# Designing a minibinder against a transport-associated protein from Acidobacteriota

Target sequence: MLPYYGVFDNLAFSINGSSVTLYGQVVRPTTRSDAEHAVKRIPGITRVVNNIRVLPLSRIDDSIRNQTYRSIARTGGLYRYLQGTNPSIHIVVDRGHVTLEGIVSGRGDRTLAYVAANQVPGVFSVTNNLRVNGESELR

Starting binder: MTKKEFREVIKNLREKHPDFNIKYKIGEYEYEIDAKPSSPDKKKIDEFVLSIFEINLEYGPPEVIVKEAGNSIIVTIKVQ

In silico complex, binder last:
Amino acid sequence: MLPYYGVFDNLAFSINGSSVTLYGQVVRPTTRSDAEHAVKRIPGITRVVNNIRVLPLSRIDDSIRNQTYRSIARTGGLYRYLQGTNPSIHIVVDRGHVTLEGIVSGRGDRTLAYVAANQVPGVFSVTNNLRVNGESELR
Amino acid sequence: MTKKEFREVIKNLREKHPDFNIKYKIGEYEYEIDAKPSSPDKKKIDEFVLSIFEINLEYGPPEVIVKEAGNSIIVTIKVQ
Repeated sequence: MLPYYGVFDNLAFSINGSSVTLYGQVVRPTTRSDAEHAVKRIPGITRVVNNIRVLPLSRIDDSIRNQTYRSIARTGGLYRYLQGTNPSIHIVVDRGHVTLEGIVSGRGDRTLAYVAANQVPGVFSVTNNLRVNGESELR
Repeated sequence: MTKKEFREVIKNLREKHPDFNIKYKIGEYEYEIDAKPSSPDKKKIDEFVLSIFEINLEYGPPEVIVKEAGNSIIVTIKVQ
């Protein structure tokens, strides 16, 4: 339904009646517009609100993106979460602030990803929004 | 949406989408669905997401949040 988006992007949507609100942060403007077009094709939707933010162009943030990716990738098996066309961990960087979004399979992995991101020089903060798929009692 | 209605939703989703491993959590303020297909297939993922739009239309919850990460589709259904 949503277009494919990269490890440095974060996308979600909410449905209220016949209205859909898109939100998240993306590096490329085309990712924002592609998401809107995909949702508009859904039958029964009469309004689409596109609150996706395009992250500012920043060589410093690009360096933090690359370093954070490498730091997580080299940490204890976490590389598996960064592979594929829809990675399970997404790394959002905005003016030196790193937010980790997505899903990991254990609390240890959640903590390791946070620690790895905090090791990157120049990072102002790390927000850990990773969900743990095996922690809660899911039936 | 009541707990009873939500359990019926889960039953129906499992029947309609047998290729998905569907887990759920019943919380105080929201219900959560974690759906993972047995193999990646964009057509199957799109069909599952369309079922979520149908549930929204039928039950009219205050809000439904959908997020995809890896092969998992996470659906949060707000209550009251």

All structures and binding effects here come from computation, not measurement.

## Trial 1: Asn56His and Val64Thr

Q: The binder's Asn56 and Val64 both lie against target Ile15, and Asn56 hydrogen-bonds to the backbone of target Gly17. What does changing both do?

A: Predicted binding is essentially unchanged, and neither change is kept. His56 adds a hydrogen bond to the target's Ile15 backbone, while Thr64, shaped much like valine, preserves the strand pairing there.

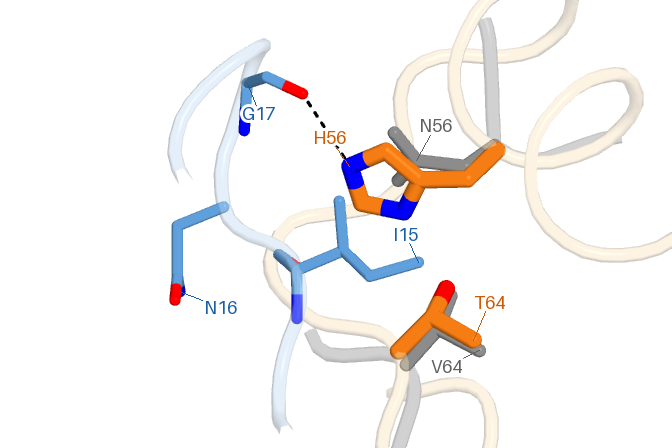
Val64Thr and Asn56His beside target Ile15, Asn16 and Gly17, with old side chains gray, new ones orange and target residues blue. These views use one predicted model apiece and draw its polar contacts as dashes; some don't hold up in repeat predictions, and the text doesn't count them.

## Trial 2: Lys23Leu

Q: Lys23, on the binder's first strand, has no lasting target contact. How does leucine fare?

A: The calculation disfavors it. Leu23 reaches target Leu138, but this hydrophobic contact near the chain's end apparently does not make up for losing lysine.

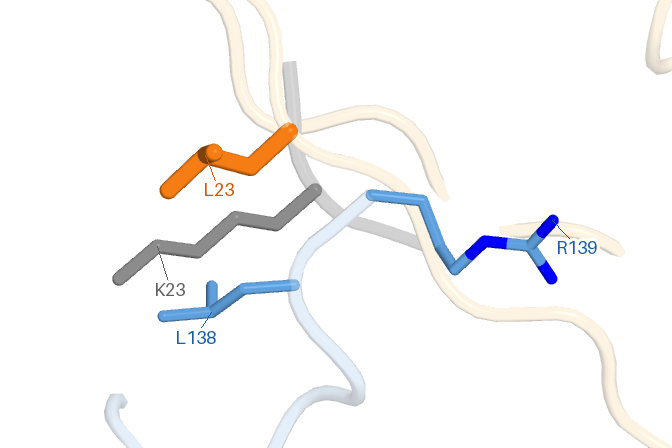
Lys23Leu near target Leu138 and Arg139.

## Trial 3: Phe53Met, Val66Ile and Ile74Thr

Q: The binder's Phe53 sits among target Phe13, Ile15, Val20, Ile42 and Ile45. Val66 pairs with target Phe13, and Ile74 rests on target Ile103. What if all three change?

A: The variant scores below the best design so far. Met53 misses target Phe13 and Val20, Ile66 adds target Ile15, and Thr74 trades target Ile103 for Arg131. Thinner hydrophobic packing may be responsible, though no change is isolated.

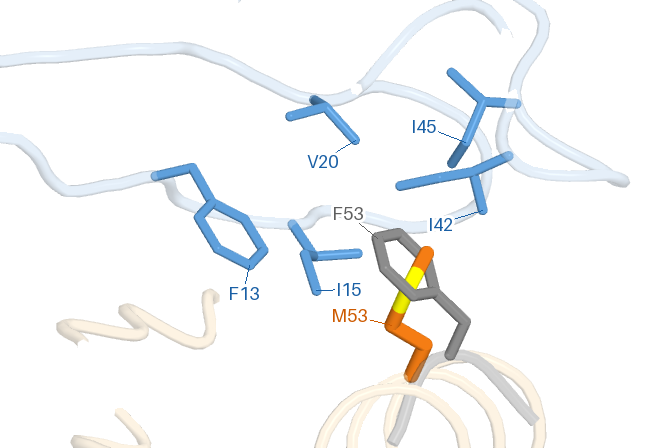
Phe53Met among target Phe13, Ile15, Val20, Ile42 and Ile45.

## Trial 4: Lys23Leu and Asn56His

Q: What happens when the binder's uncontacted Lys23 changes together with Asn56, the neighbor of target Ile15 and Gly17?

A: Predicted binding is reduced. Leu23 meets target Arg139, and His56 spreads along target Ile15, Asn16 and Gly17. Lys23Leu, already disfavored alone, is the likelier cause.

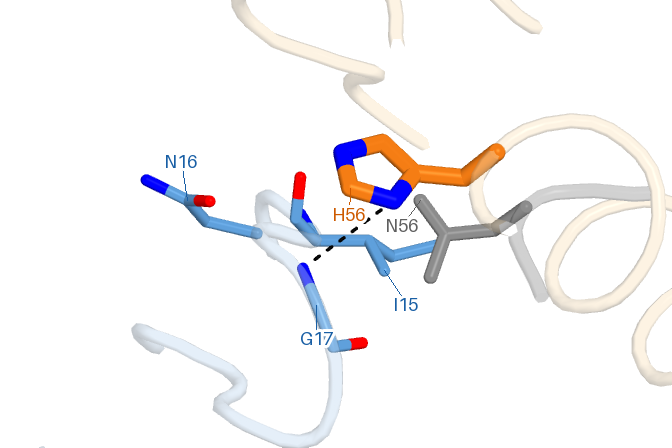
Asn56His beside target Ile15, Asn16 and Gly17.

## Trial 5: Lys23Gln

Q: How does polar, uncharged glutamine do in place of the binder's Lys23, which has no regular target partner?

A: It is predicted to be harmful. Gln23 only grazes target Ser136. Both replacements remove a positive charge, which may matter, but the contacts offer no explanation.

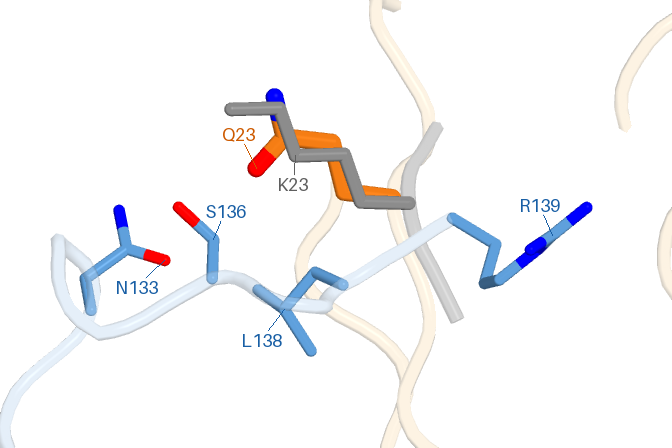
Lys23Gln near target Asn133, Ser136, Leu138 and Arg139.

## Trial 6: Lys67Arg

Q: Lys67, on the binder's third strand, hydrogen-bonds to target Asn10, lies on Ala12 and forms a salt bridge with Glu101. What does arginine do here?

A: The design is predicted to bind far worse. Arg67 keeps target Asn10 and Ala12 but loses the salt bridge and approaches target Arg131. Repulsion between the positive charges probably contributes.

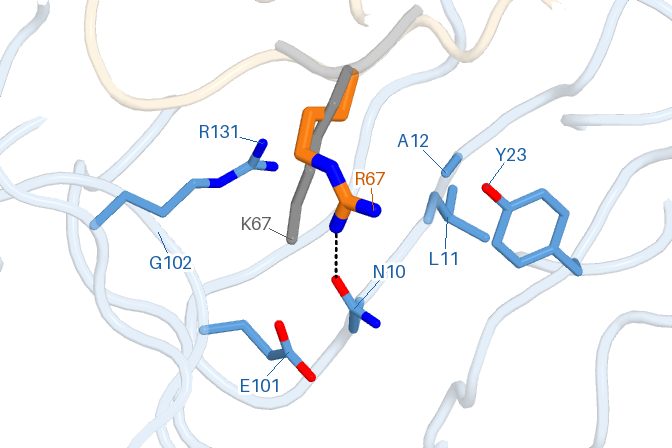
Lys67Arg near target Asn10, Ala12, Glu101 and Arg131.

## Trial 7: Phe53Tyr and Ile65Val

Q: The binder's Phe53 occupies the hydrophobic patch around target Ile15, while Ile65 skims target Phe13, Ser14 and Tyr23. What follows from adding a hydroxyl to one and shortening the other?

A: The calculation strongly disfavors the pair. Val65 remains peripheral. Tyr53 hydrogen-bonds to the backbone of target Gly44 but loses Phe13, Val20 and Ile42, suggesting that the hydroxyl draws the ring out of position.

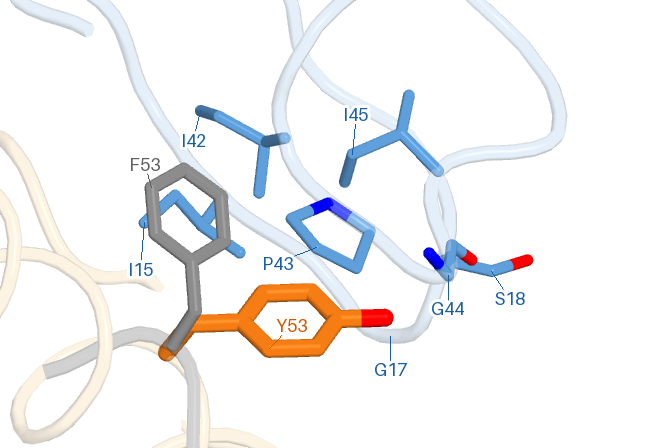
Phe53Tyr near target Ile15, Ile42, Gly44 and Ile45.

## Trial 8: Lys42Phe and Ser72Ala

Q: The binder's Lys42 leans on target Tyr4, and Ser72 brushes target Ile103. How do less polar replacements fare?

A: They score far below the best design so far. The complex cannot be modelled with confidence, so contacts cannot show which change is responsible.

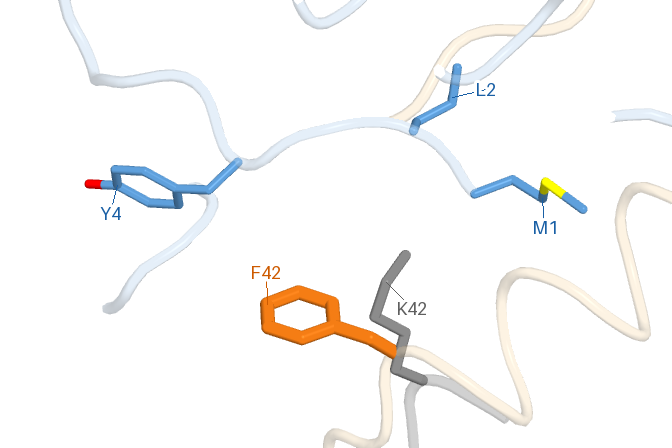
Lys42Phe near target Met1, Leu2 and Tyr4.

## Trial 9: Asn56His, Leu57Phe and Val64Thr

Q: The binder's Asn56 and Val64 flank target Ile15, while Leu57, on the second helix, has no consistent target contact. What do these changes do together?

A: Predicted binding is improved, and all three carry forward. Phe57 settles on target Gly44 and Ile45, while His56 and Thr64 retain the old contacts. Since that pair was neutral in trial 1, the gain likely comes from the larger ring extending the hydrophobic interface.

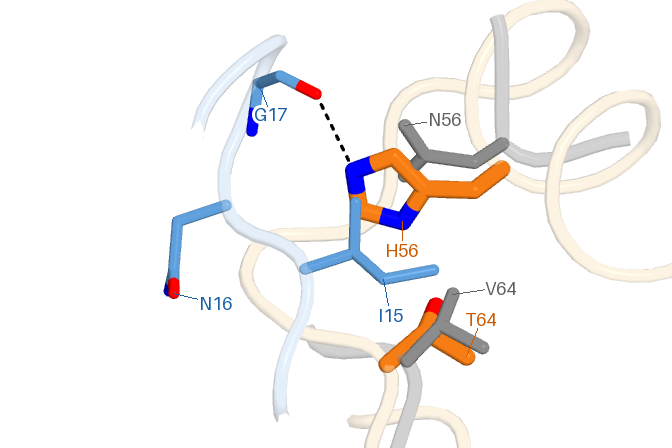
Val64Thr and Asn56His beside target Ile15, Asn16 and Gly17.

## Trial 10: Ala35Ser

Q: Ala35, on the binder's second strand, makes no sustained target contact. What does an added hydroxyl do?

A: It is predicted to be very harmful. Ser35 stays out of contact too, but the binder loses packing on target Leu138 and Ser14 and a backbone bond to Pro87. The effect seems indirect, perhaps through the binder's fold.

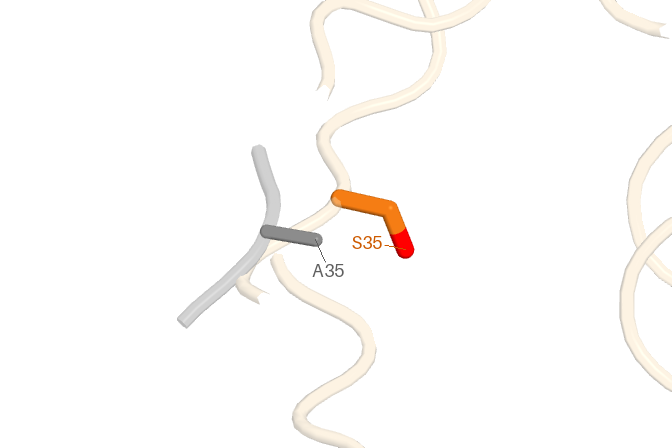
Ala35Ser, with no target residue close enough to draw.

## Trial 11: Tyr24Lys, Ile65Asn and Ile74Val

Q: The binder's Tyr24 packs and backbone-bonds with target Arg139, Ile65 skims the target's Phe13 strand, and Ile74 covers target Ile103. How does replacing them turn out?

A: Predicted binding is sharply reduced. Lys24 forms a salt bridge with target Glu137, and Asn65 hydrogen-bonds to target Phe13 and Ser14. These polar gains apparently fail to offset the lost Arg139 contacts and Val74's looser fit on Ile103.

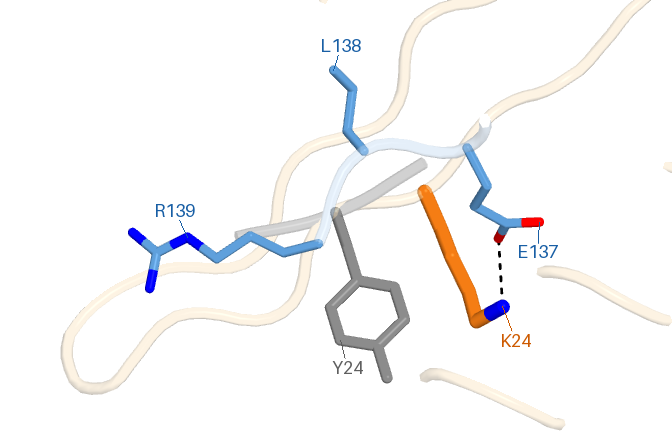
Tyr24Lys near target Glu137, Leu138 and Arg139.

## Trial 12: Tyr24Phe and Glu63Asp

Q: The binder's Tyr24 holds target Arg139, and Glu63 hydrogen-bonds to target Ser14 and touches Asn16. What comes of trimming both?

A: The variant is predicted to bind much worse. Phe24 still contacts target Arg139 but loses the backbone bond, and Asp63 seems too short to engage target Ser14. Either loss could matter.

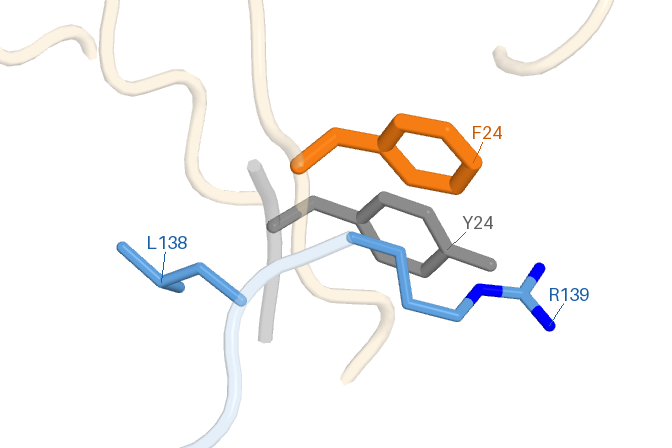
Tyr24Phe near target Leu138 and Arg139.

## Trial 13: Pro37Leu and Leu50Tyr

Q: The binder's Pro37 sits in a loop without steady target contact, while Leu50 touches target Met1 and Ile42. What is the effect of changing both?

A: The calculation favors the pair, and both carry forward. Leu37 finds no target partner, and Tyr50 keeps only target Met1. The binder's Ala69 gains target Ser88 while contacts with Arg139 fade, which does not clearly explain the improvement.

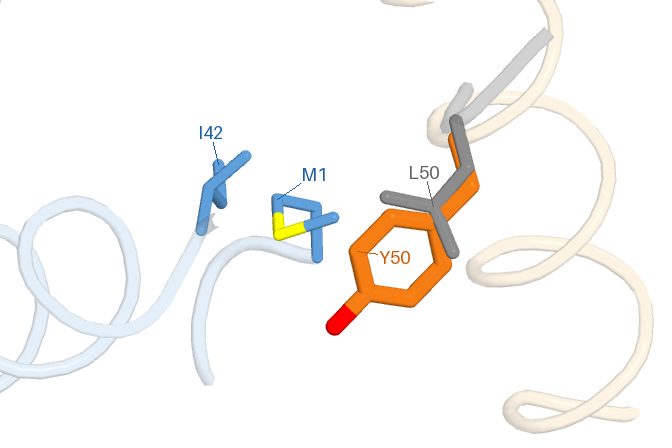
Leu50Tyr near target Met1 and Ile42.

## Trial 14: Lys25Asn, Phe53Trp and Ile74Leu

Q: The binder's Lys25 grazes target Ser136, Phe53 fills the hydrophobic patch, and Ile74 lies on target Ile103. How does this combination fare?

A: It scores far below the best design so far. Trp53 keeps phenylalanine's partners, Asn25 brushes target Glu137, and Leu74 adds target Arg131, whose salt bridge to the binder's Glu32 disappears. That loss or tryptophan's bulk could be the cause.

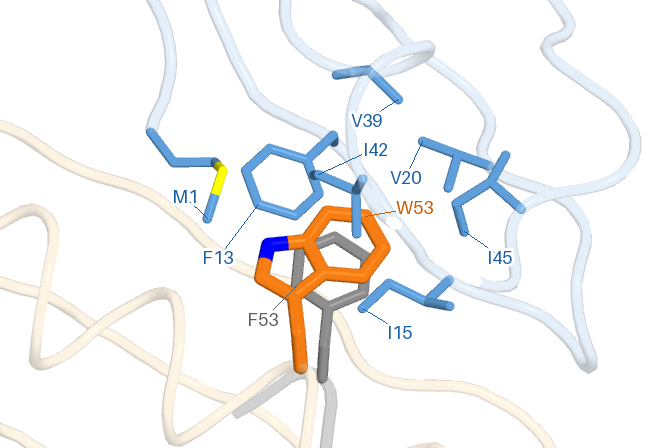
Phe53Trp among target Phe13, Ile15, Val20, Ile42 and Ile45.

## Trial 15: Glu63Gln and Ala69Ser

Q: The binder's Glu63 hydrogen-bonds to target Ser14, and Ala69 nestles against target Ser88, Gly102 and Ile103. What do glutamine and serine bring?

A: Predicted binding is greatly reduced. Gln63 retains only target Asn16, while Ser69 bonds to the backbone of target Ser88 but leaves Gly102. The binder's Lys42 also releases target Leu2 and Tyr4. Losing the Ser14 bond echoes trial 12, though neither trial isolates it.

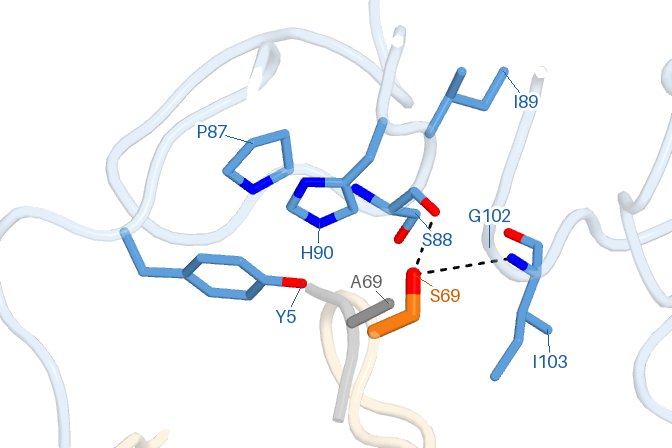
Ala69Ser near target Ser88, Gly102 and Ile103.

## Trial 16: Phe57Tyr, Glu63Asn and Val66Glu

Q: The binder's Phe57 covers target Gly44 and Ile45, Glu63 bonds to target Ser14, and Val66 lies on target Phe13. What happens when all are replaced?

A: The set is strongly disfavored by the calculation, which finds no reliable bound arrangement. Placing charged Glu66 against the target's Phe13 ring is one plausible cause.

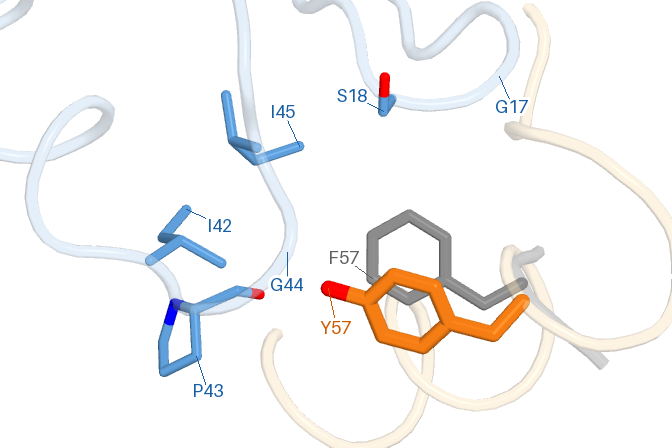
Phe57Tyr, laid onto the earlier design's pose, near target Ile42, Gly44 and Ile45.

## Trial 17: Tyr50Leu

Q: The binder's Tyr50 rests on target Met1. What does restoring leucine do?

A: It is predicted to be helpful and is kept. Leu50 still touches target Met1, the binder's Asp46 now packs there too, and Glu68 bonds to the backbone of target Leu2. The smaller side chain may let the target's N-terminus settle closer. This also points to Pro37Leu as the useful change in trial 13.

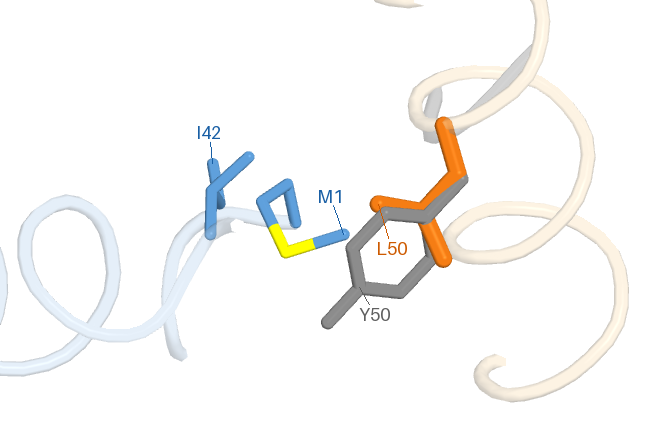
Tyr50Leu near target Met1 and Ile42.

## The resulting design

The best design overall carries Pro37Leu, Asn56His, Leu57Phe and Val64Thr. It is predicted to bind far better than the start, with a confidently modelled interface.

Final binder: MTKKEFREVIKNLREKHPDFNIKYKIGEYEYEIDAKLSSPDKKKIDEFVLSIFEIHFEYGPPETIVKEAGNSIIVTIKVQ

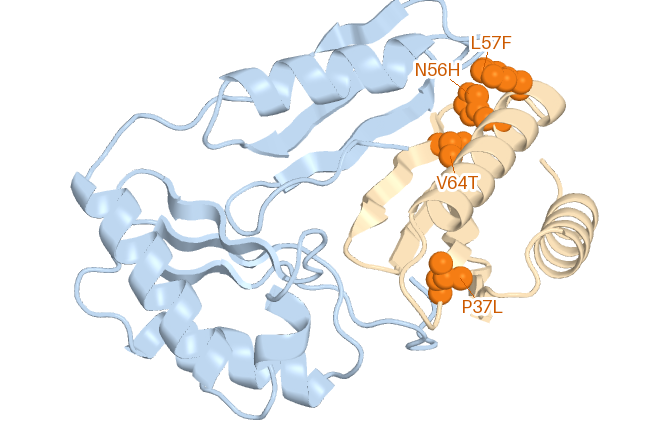
The final complex, with the target pale blue, the binder pale orange and side chains that differ from the start as orange spheres.

## What this target wants from a binder

The predictions favor a binder strand that pairs with the target's backbone, Thr64 with Ile15 and Val66 with Phe13. Valine and threonine appear about equally suitable at binder position 64. Along that strand, they favor Glu63 reaching target Ser14, lysine rather than arginine at 67 near target Asn10 and Arg131, and a small Ala69 against target Gly102 and Ile103.

Beside the strand, they favor nonpolar side chains: Phe53 in the target's Phe13, Ile15, Val20, Ile42 and Ile45 patch, Phe57 on target Gly44 and Ile45, Leu50 on target Met1, and Ile74 on target Ile103. The binder's Glu32 and Asp34 supply polar links to target Arg131 and Asn133. Away from steady contact, Lys23, Ala35 and probably Leu37 are preferred.

The calculations argue against trading close packing for new hydrogen bonds. Every variant replacing Phe53, Glu63 or Ile74 scores lower, although each also carries other changes, so these positions are best left alone until tested singly.